Engineer: A tryptophan sits on a strand at the edge of this site, near the target's C-terminal helix and tail. The target is a VRR-NUC domain-containing protein from Pseudomonadota, and the binder is a nanobody.

Target sequence: MRESTIEDYLVKRVKEMGGEIRKVRWIGRNGAPDRLVMLPEWSCWVELKAPGEKAKPHQIREHERIRKAGLSVAVIDSLEGVDELLGVV

Starting binder: QVQLVESGGGSAQPGGSLRLSCAVSGSIFRSYIVGWFRQAPGKQRELVARIRIRFDVKNYADSVKGRFTISRDNGWNTVYLQSNSLKPEDSAVYYCNVAQFLGLDGSLEEYWGQGTQVTVSS

A model of the two together, with the target as the first chain:
């Protein structure tokens, strides 16, 4: 299963829930998570990986900075992970 | 089967603290979502806090942000709601909710606790 398949599923599920989702790049900085998921009462940064792949060291450091700022980051490598993150509906 | 045991409710003075616990046992897949909800008399049940256990991803109702903290134990068997700076409007029956997905088809299994009363004197 490719990372893009998991990403497409995330996008589909977020739209079905009435949310917004954006592909993100930092200008002048590396390590941005792939997507920002926005729901009416909740948001989360999402790093997408092919099954069994892990975030790279520079991505992990950026995720830690985002979490220290009080925001959520999830690393997802499966369709099940998408459902487990989004939860109900 | 999933079983929930809630504890930690009781009475507090304004500005006080309570720690609610939800012990989760039974047929749990590795990942599940735990929520704390509350319902005051004459009001609709509302979400207070939720944690996605696998990701340690948390969200809170605006009314409790900065005062309440949801967390999990090291074994992922117990979820806590640390309720600080309590106000009379926090008085309600608090319910633990567990949701888990049974497969890739999106099937959802939900469980509710019996509820534990939290009373903050006015």
């Amino acid at each position: 299963m490719r990372e893009s398949t998991i990403e497409d599923y995330l996008v589909k599920r977020v739209k079905e829930m009435g949310g917004e989702i954006r592909k993100v790049r930092w200008i002048g900085r590396n390590g941005a998570p792939d997507r920002l998921v926005m729901l009416p009462e909740w948001s989360c940064w999402v790093e997408l990986k092919a099954p069994g792949e892990k975030a790279k060291p520079h991505q992990i450091r950026e995720h830690e900075r985002i979490r220290k700022a009080g925001l959520s980051v999830a690393v997802i490598d499966s369709l099940e992970g998408v459902d487990e993150l989004l939860g109900v509906v | 089967q999933v079983q929930l045991v809630e504890s930690g409710g009781g009475s507090a003075q304004p500005g006080g603290s309570l720690r609610l616990s939800c012990a989760v046992s039974g047929s749990i897949f590795r990942s599940y979502i735990v929520g704390w909800f509350r319902q005051a008399p004459g009001k609709q049940r509302e979400l207070v806090a939720r944690i996605r256990i696998r990701f340690d991803v948390k969200n809170y109702a605006d009314s409790v942000k900065g005062r309440f903290t949801i967390s999990r134990d090291n074994g992922w068997n117990t979820v806590y709601l640390q309720s600080n700076s309590l106000k009379p409007e926090d008085s309600a029956v608090y319910y633990c909710n567990v949701a888990q997905f049974l497969g890739l088809d999106g099937s959802l299994e939900e469980y509710w606790g019996q509820g534990t009363q939290v009373t903050v004197s006015s």

Analyst: That tryptophan is the target's W42, which the binder's CDR2 touches through R52, V57 and N59. Numbering runs sequentially along each chain, with no antibody scheme. Every structure and binding effect here is computed, and none is measured.

Engineer: Binder K58 in CDR2 grazes target S72, and Q100 in CDR3 has no steady contact. Does K58→A/Q100→R improve binding?

Analyst: Yes, predicted binding rises sharply, making this the running best. The binder shifts: A58's backbone hydrogen-bonds to S72, R100 rests against the target's terminal V89, and binder R50 forms a salt bridge with target E41. This variant alone can't divide the credit.

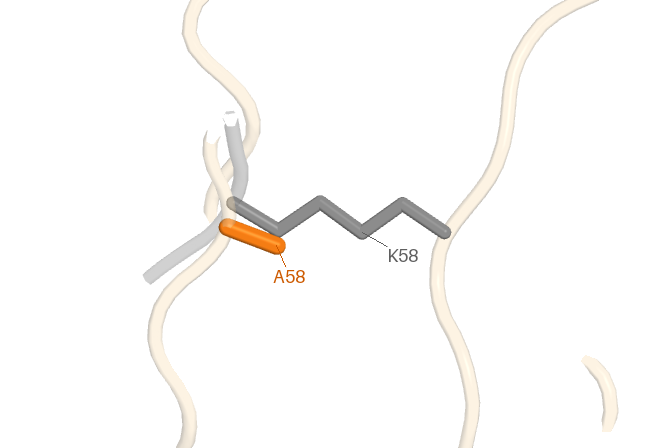
K58→A, with no target residue close enough to draw; in close-ups the old side chain is gray, the new one orange and target residues blue. The close-ups each come from a single predicted structure, whose polar contacts are dashed; the text goes by what most predictions agree on, which may be fewer bonds.

Engineer: Binder F55 in CDR2 lies against target A74, I76, G81, E84 and L85, while G103 in CDR3 brushes V88 and V89. Can F55→M/G103→A out-bind the running best?

Analyst: No, it is predicted to fall far short. The binder has no reliable placement, so contacts can't explain the loss. Losing a flat ring or a flexible glycine could each matter.

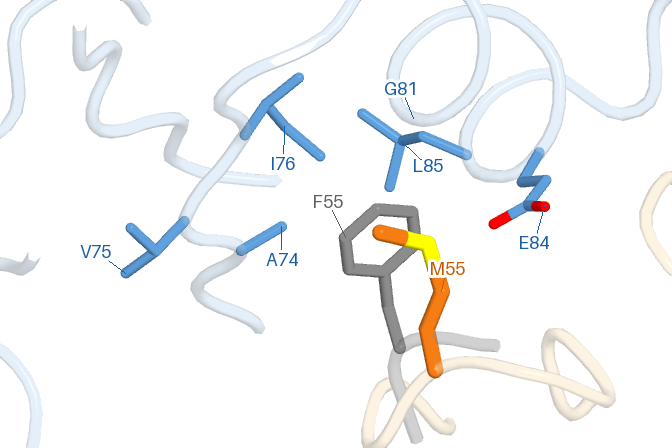
F55→M beside target A74, I76, G81, E84 and L85.

Engineer: Binder R100 touches target V89. True or false: the reversion R100→Q binds less tightly than the running best.

Analyst: True, by a wide predicted margin, with no dependable binding arrangement. A58 is still present, so it can't sustain the earlier gain alone. Arginine's length and charge may suit the target's chain end.

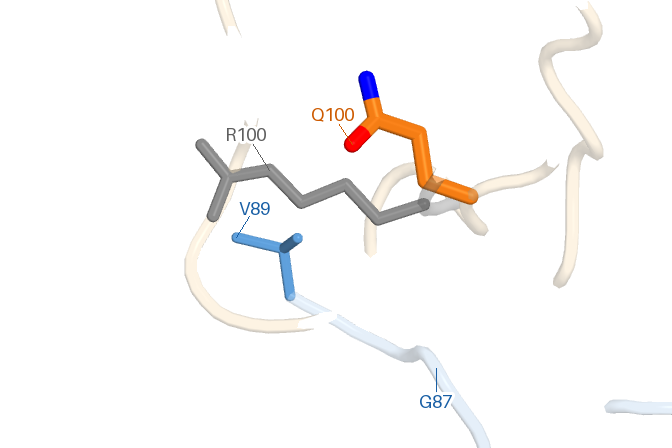
R100→Q near target G87 and V89.

Engineer: Back to binder G103, which skims target V88 and V89. Does G103→R alone help?

Analyst: No, predicted binding drops. The arginine touches V89 and forms a salt bridge with target D83, but also approaches target R13. Repulsion there, or lost backbone freedom, may outweigh the new pairing.

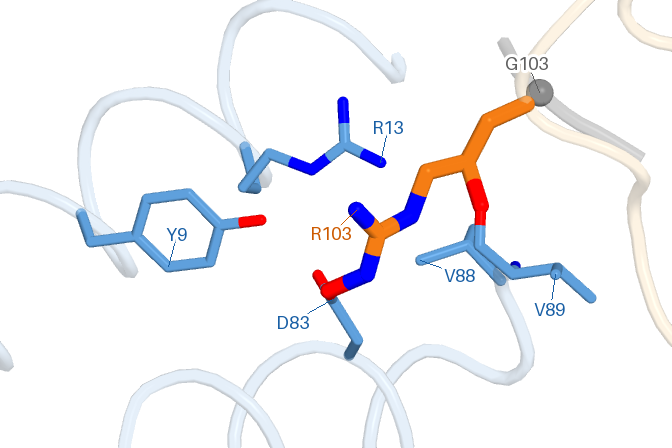
G103→R among target Y9, R13, D83, V88 and V89.

Engineer: Binder S31 in CDR1 grazes target E84 and G87 through V89. F101 in CDR3 contacts M17, G87 and V88, with backbone hydrogen bonds to G87 and V89. Can S31→I/F101→W beat the running best?

Analyst: No, it lands far behind in the prediction. I31 touches E84, and W101 keeps the backbone bonds but loses the packing. Tryptophan may be too bulky here, though I31 could share the blame.

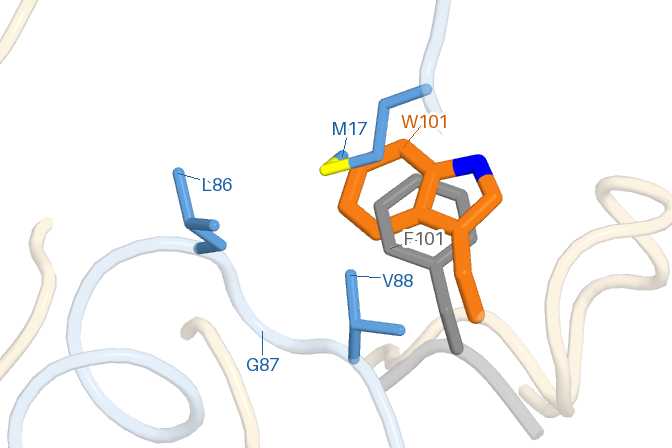
F101→W beside target M17, L86, G87 and V88.

Engineer: Binder F55 covers the patch around target I76 and L85, and F101 meets M17 and the tail. True or false: F55→Y/F101→Y weakens binding.

Analyst: False; it is predicted to bind more tightly and becomes the running best. Y55 keeps most of its packing and hydrogen-bonds to target G81's backbone. Y101 retains the phenylalanine's contacts, and binder G103 gains a backbone bond to V89. Y55's hydroxyl is a plausible contributor, but the substitutions aren't separated.

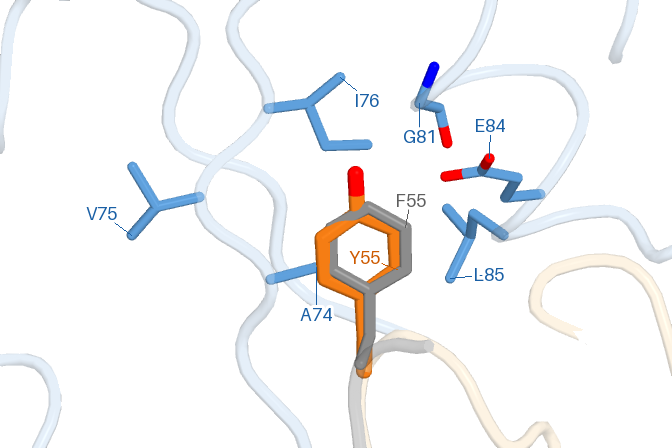
F55→Y against target A74, I76, G81, E84 and L85.

Engineer: Binder S31 lightly touches target E84 and the tail, while Y101 holds M17, G87 and V88. Does S31→M/Y101→I bind better?

Analyst: No, the prediction is far worse and gives no trustworthy placement. Branched isoleucine may be a poor stand-in for the ring, but no contacts confirm that or clear M31.

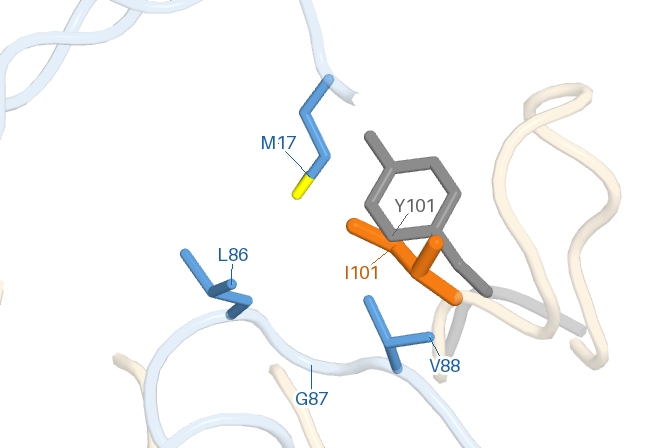
Y101→I, laid onto the earlier design's pose, near target M17, L86, G87 and V88.

Engineer: Binder R30 in CDR1 leans on target E84, and Y55 bonds to G81. Can R30→N/Y55→F outdo the running best?

Analyst: No, it is expected to bind far more weakly. N30 hardly reaches E84, and F55 fills its patch without the hydrogen bond. Losing the hydroxyl and losing a positive charge beside an acid could both contribute.

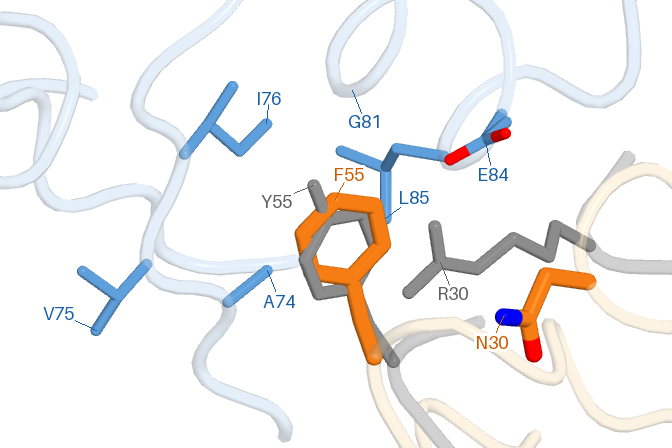
Y55→F, from R30→N/Y55→F, with target A74, I76, G81, E84 and L85.

Engineer: Binder R30 touches target E84, and L104 in CDR3 touches R13, E16 and V88. True or false: R30→F/L104→F binds less tightly.

Analyst: False; predicted binding is roughly equal, so the running best stays. F30 still meets E84, F104 trades E16 for M17, and G103 loses its backbone bond to V89. The substitutions may be neutral or may cancel.

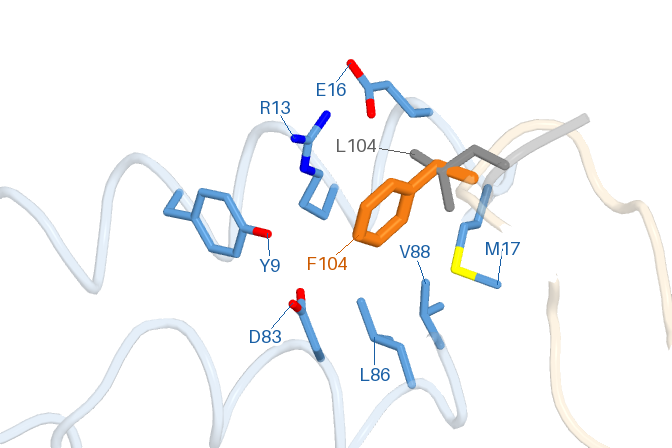
L104→F near target R13, E16, M17 and V88.

Engineer: Binder I33 in CDR1 sits against target G87, and Y55 spans A74, I76, G81 and L85. Does I33→L/Y55→L improve things?

Analyst: No, computed binding falls steeply. L33 still touches G87. L55 contacts I76, E84 and L85 but gives up A74 and G81, while binder V57 leaves target C44 and S72. That suggests greasiness alone can't replace the ring, although L33 isn't excluded.

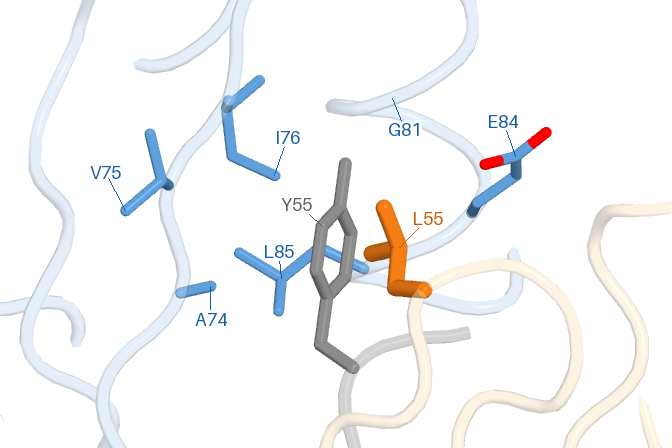
Y55→L beside target A74, I76, G81, E84 and L85.

Engineer: Can Y55→R by itself, replacing the binder ring on target A74, I76, G81 and L85, out-bind the running best?

Analyst: No, it falls far short in the prediction. The binder sits differently, and R55 holds no steady contact. Despite the acids nearby, this patch is largely nonpolar and probably resists burying a charge.

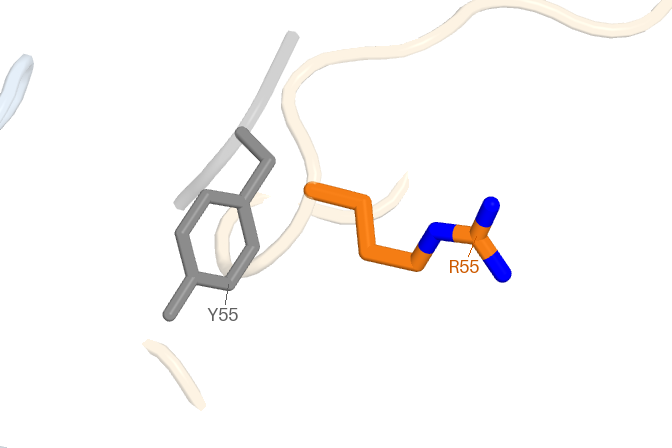
Y55→R, with the old binder laid onto the new pose and no target residue close enough to draw.

Engineer: Binder L104 rests on target R13, E16 and V88. True or false: L104→Y loosens binding.

Analyst: False; predicted binding tightens, and this is the new running best. Y104 contacts R13, M17, D83, L86 and V88, and hydrogen-bonds to D83. The ring apparently bridges two target helices, with its hydroxyl finding a partner that leucine and phenylalanine can't bond to.

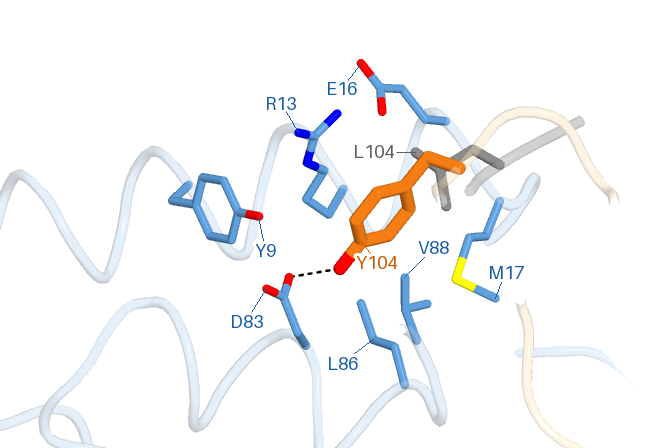
L104→Y among target R13, M17, D83, L86 and V88.

Engineer: Binder Y101 contacts target M17, G87 and V88, with backbone bonds to the tail. Does Y101→R strengthen binding?

Analyst: No, modelled binding weakens. The binder shifts, and R101 leaves the tail for a salt bridge with target D83, close to positive R13. Binder R30 also loses its salt bridge with E84. As at position 103, reaching D83 with arginine seems to cost more than it returns.

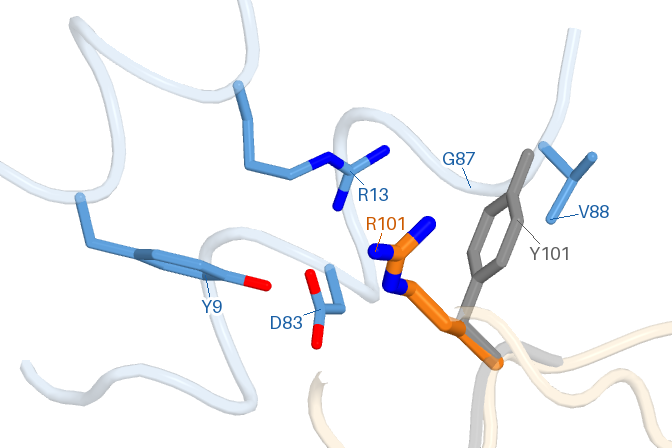
Y101→R, with the old binder laid onto the new pose, near target R13, D83, G87 and V88.

Engineer: Binder S31 brushes target E84 and the tail, and Y104 bridges the helices and bonds to D83. Can S31→N/Y104→L beat the running best?

Analyst: No, it is predicted to fall short. N31 touches E84, G87 and V88 and bonds to V88's backbone, but L104 reaches only E16. The lost tyrosine contacts probably outweigh that gain.

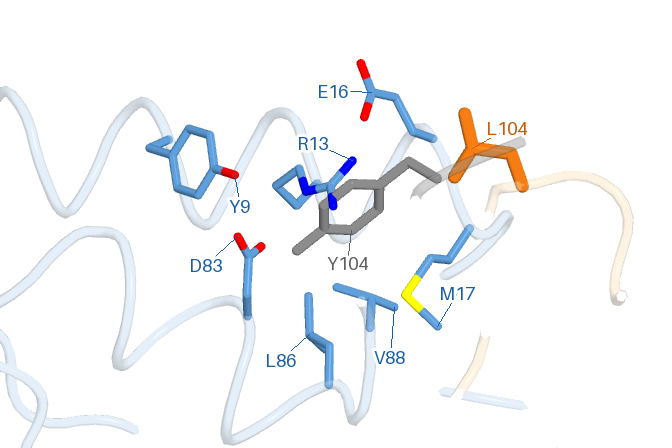
Y104→L beside target R13, E16, M17, D83 and V88.

Engineer: Binder R30 forms a salt bridge with target E84, and V57 nestles against W42, C44 and S72. True or false: R30→K/V57→S binds less tightly.

Analyst: True, as predicted. K30 touches E84 without the salt bridge, and S57 swaps packing for hydrogen bonds to W42 and S72. Those bonds may not replace valine's nonpolar fit, though either substitution could be responsible.

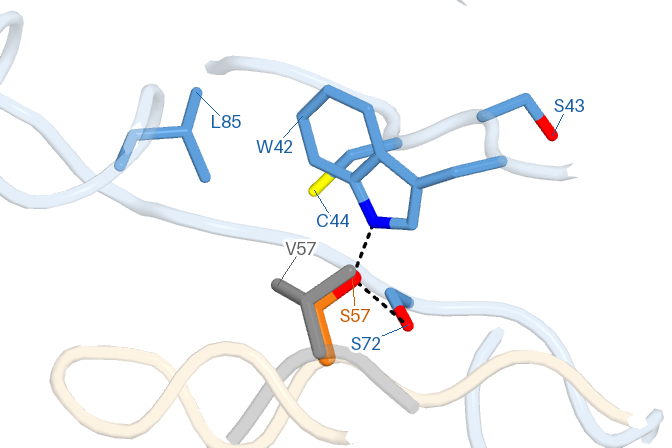
V57→S near target W42, C44, S72 and L85.

Engineer: Binder Y101 holds target M17 and the tail, and Y104 holds the surface around R13 and D83. Does Y101→G/Y104→L help?

Analyst: No, expected binding goes down. The binder shifts, G101 only skims D83 and V88, and L104 moves to target Y9. Without either ring, CDR3 probably has less to hold it in place.

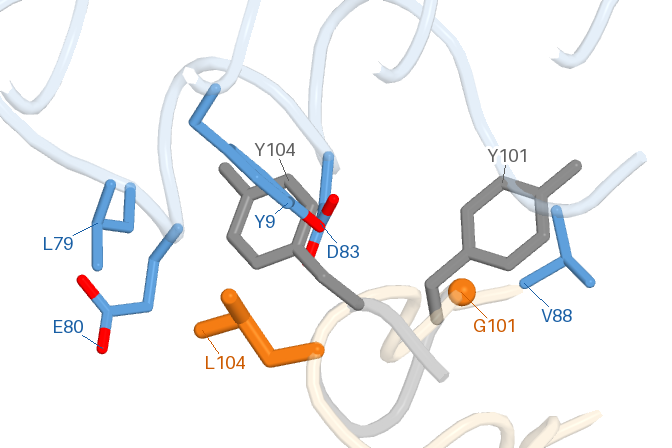
Y101→G/Y104→L, with the old binder laid onto the new pose, near target Y9, E80, D83 and V88.

Engineer: Binder L102 in CDR3 grazes target V89, and Y104 contacts R13, M17, D83, L86 and V88. Can L102→Q/Y104→Q out-bind the running best?

Analyst: No, it is predicted to trail badly. Q102 still grazes V89, but Q104 has no steady contact, and Y101 loses its packing on G87 and V88. Position 104 looks the likelier cause, since glutamine offers polarity without a broad face.

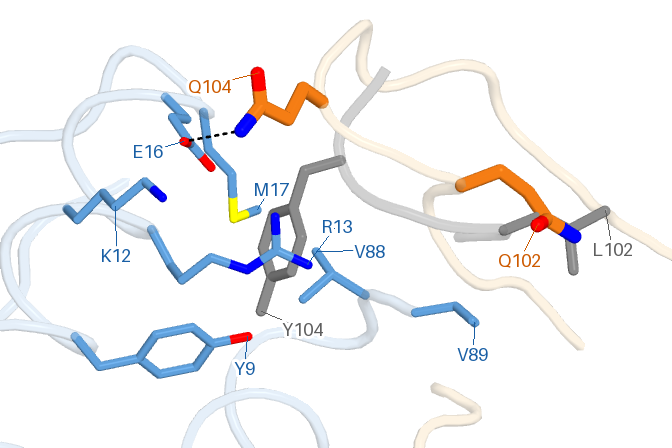
Y104→Q, from L102→Q/Y104→Q, near target R13, E16, M17, V88 and V89.

Engineer: Binder S31 makes only glancing contact with target E84 and the tail. True or false: S31→N alone weakens binding.

Analyst: False; predicted binding is about the same, and S31 stays. N31 touches V88 and V89 and bonds to V88's backbone, perhaps only replacing bonds to water. This points to Y104→L as the cause of the loss when the two are paired.

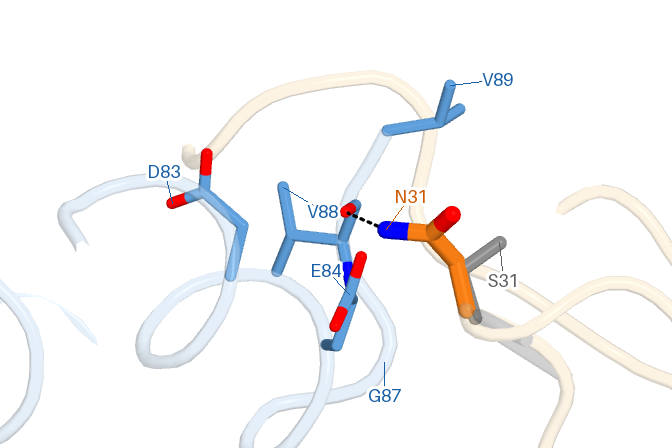
S31→N beside target E84, G87, V88 and V89.

Engineer: Binder R52 and N59 both touch target W42, and N59 also contacts E41 and bonds to its backbone. Does R52→D/N59→T bind better?

Analyst: No, predicted binding is far worse. The binder adopts a different placement, with neither new residue in steady contact. Shorter side chains may fail to cover W42, and aspartate adds negative charge facing an acidic site. Their shares can't be separated.

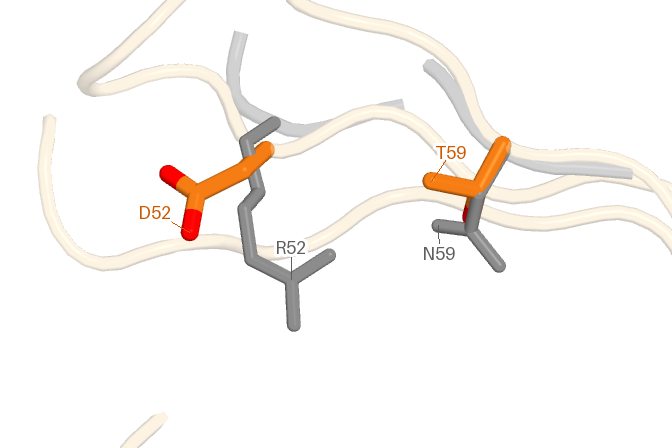
R52→D/N59→T, with the old binder laid onto the new pose and no target residue close enough to draw.

Engineer: Which design comes out best overall?

Analyst: The one carrying K58→A/Q100→R/F55→Y/F101→Y/L104→Y. It is predicted to bind far better than the start, with a confidently modelled interface.

Final binder: QVQLVESGGGSAQPGGSLRLSCAVSGSIFRSYIVGWFRQAPGKQRELVARIRIRYDVANYADSVKGRFTISRDNGWNTVYLQSNSLKPEDSAVYYCNVARYLGYDGSLEEYWGQGTQVTVSS

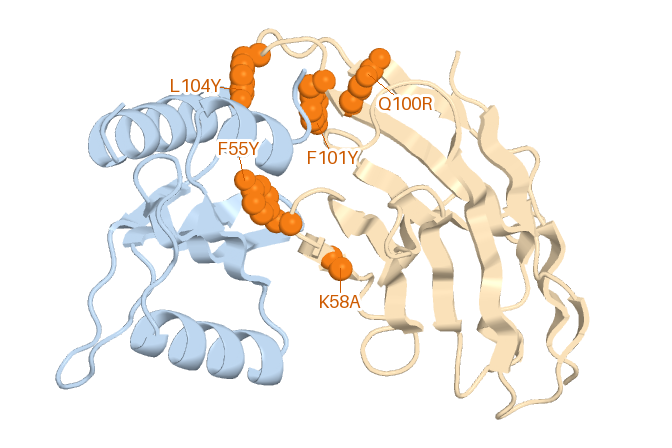
The whole final complex, with the target pale blue, the binder pale orange and side chains that differ from the start as orange spheres.

Engineer: So what does this target want from a binder?

Analyst: The predictions favor tyrosines at three binder positions. Y55 covers target A74, I76 and L85 and bonds to G81's backbone. Y104 spans R13, M17, L86 and V88 and bonds to D83. Y101 lies against M17 and the tail, though phenylalanine makes the same contacts. Binder R100 at the target's terminal V89 matters greatly, and G103 fits beside it with a backbone bond.

Around that core, the favored design keeps binder R52, V57 and N59 on target W42, and R30 and R54 paired with E84. The support for these is less direct, since none is changed alone.

The predictions argue against arginine at binder position 55, where the target is largely nonpolar, and at 101 or 103, where reaching D83 brings it near R13. They also disfavor variants that replace the three rings with smaller or aliphatic side chains, and show no reward for an extra hydrogen bond at position 31.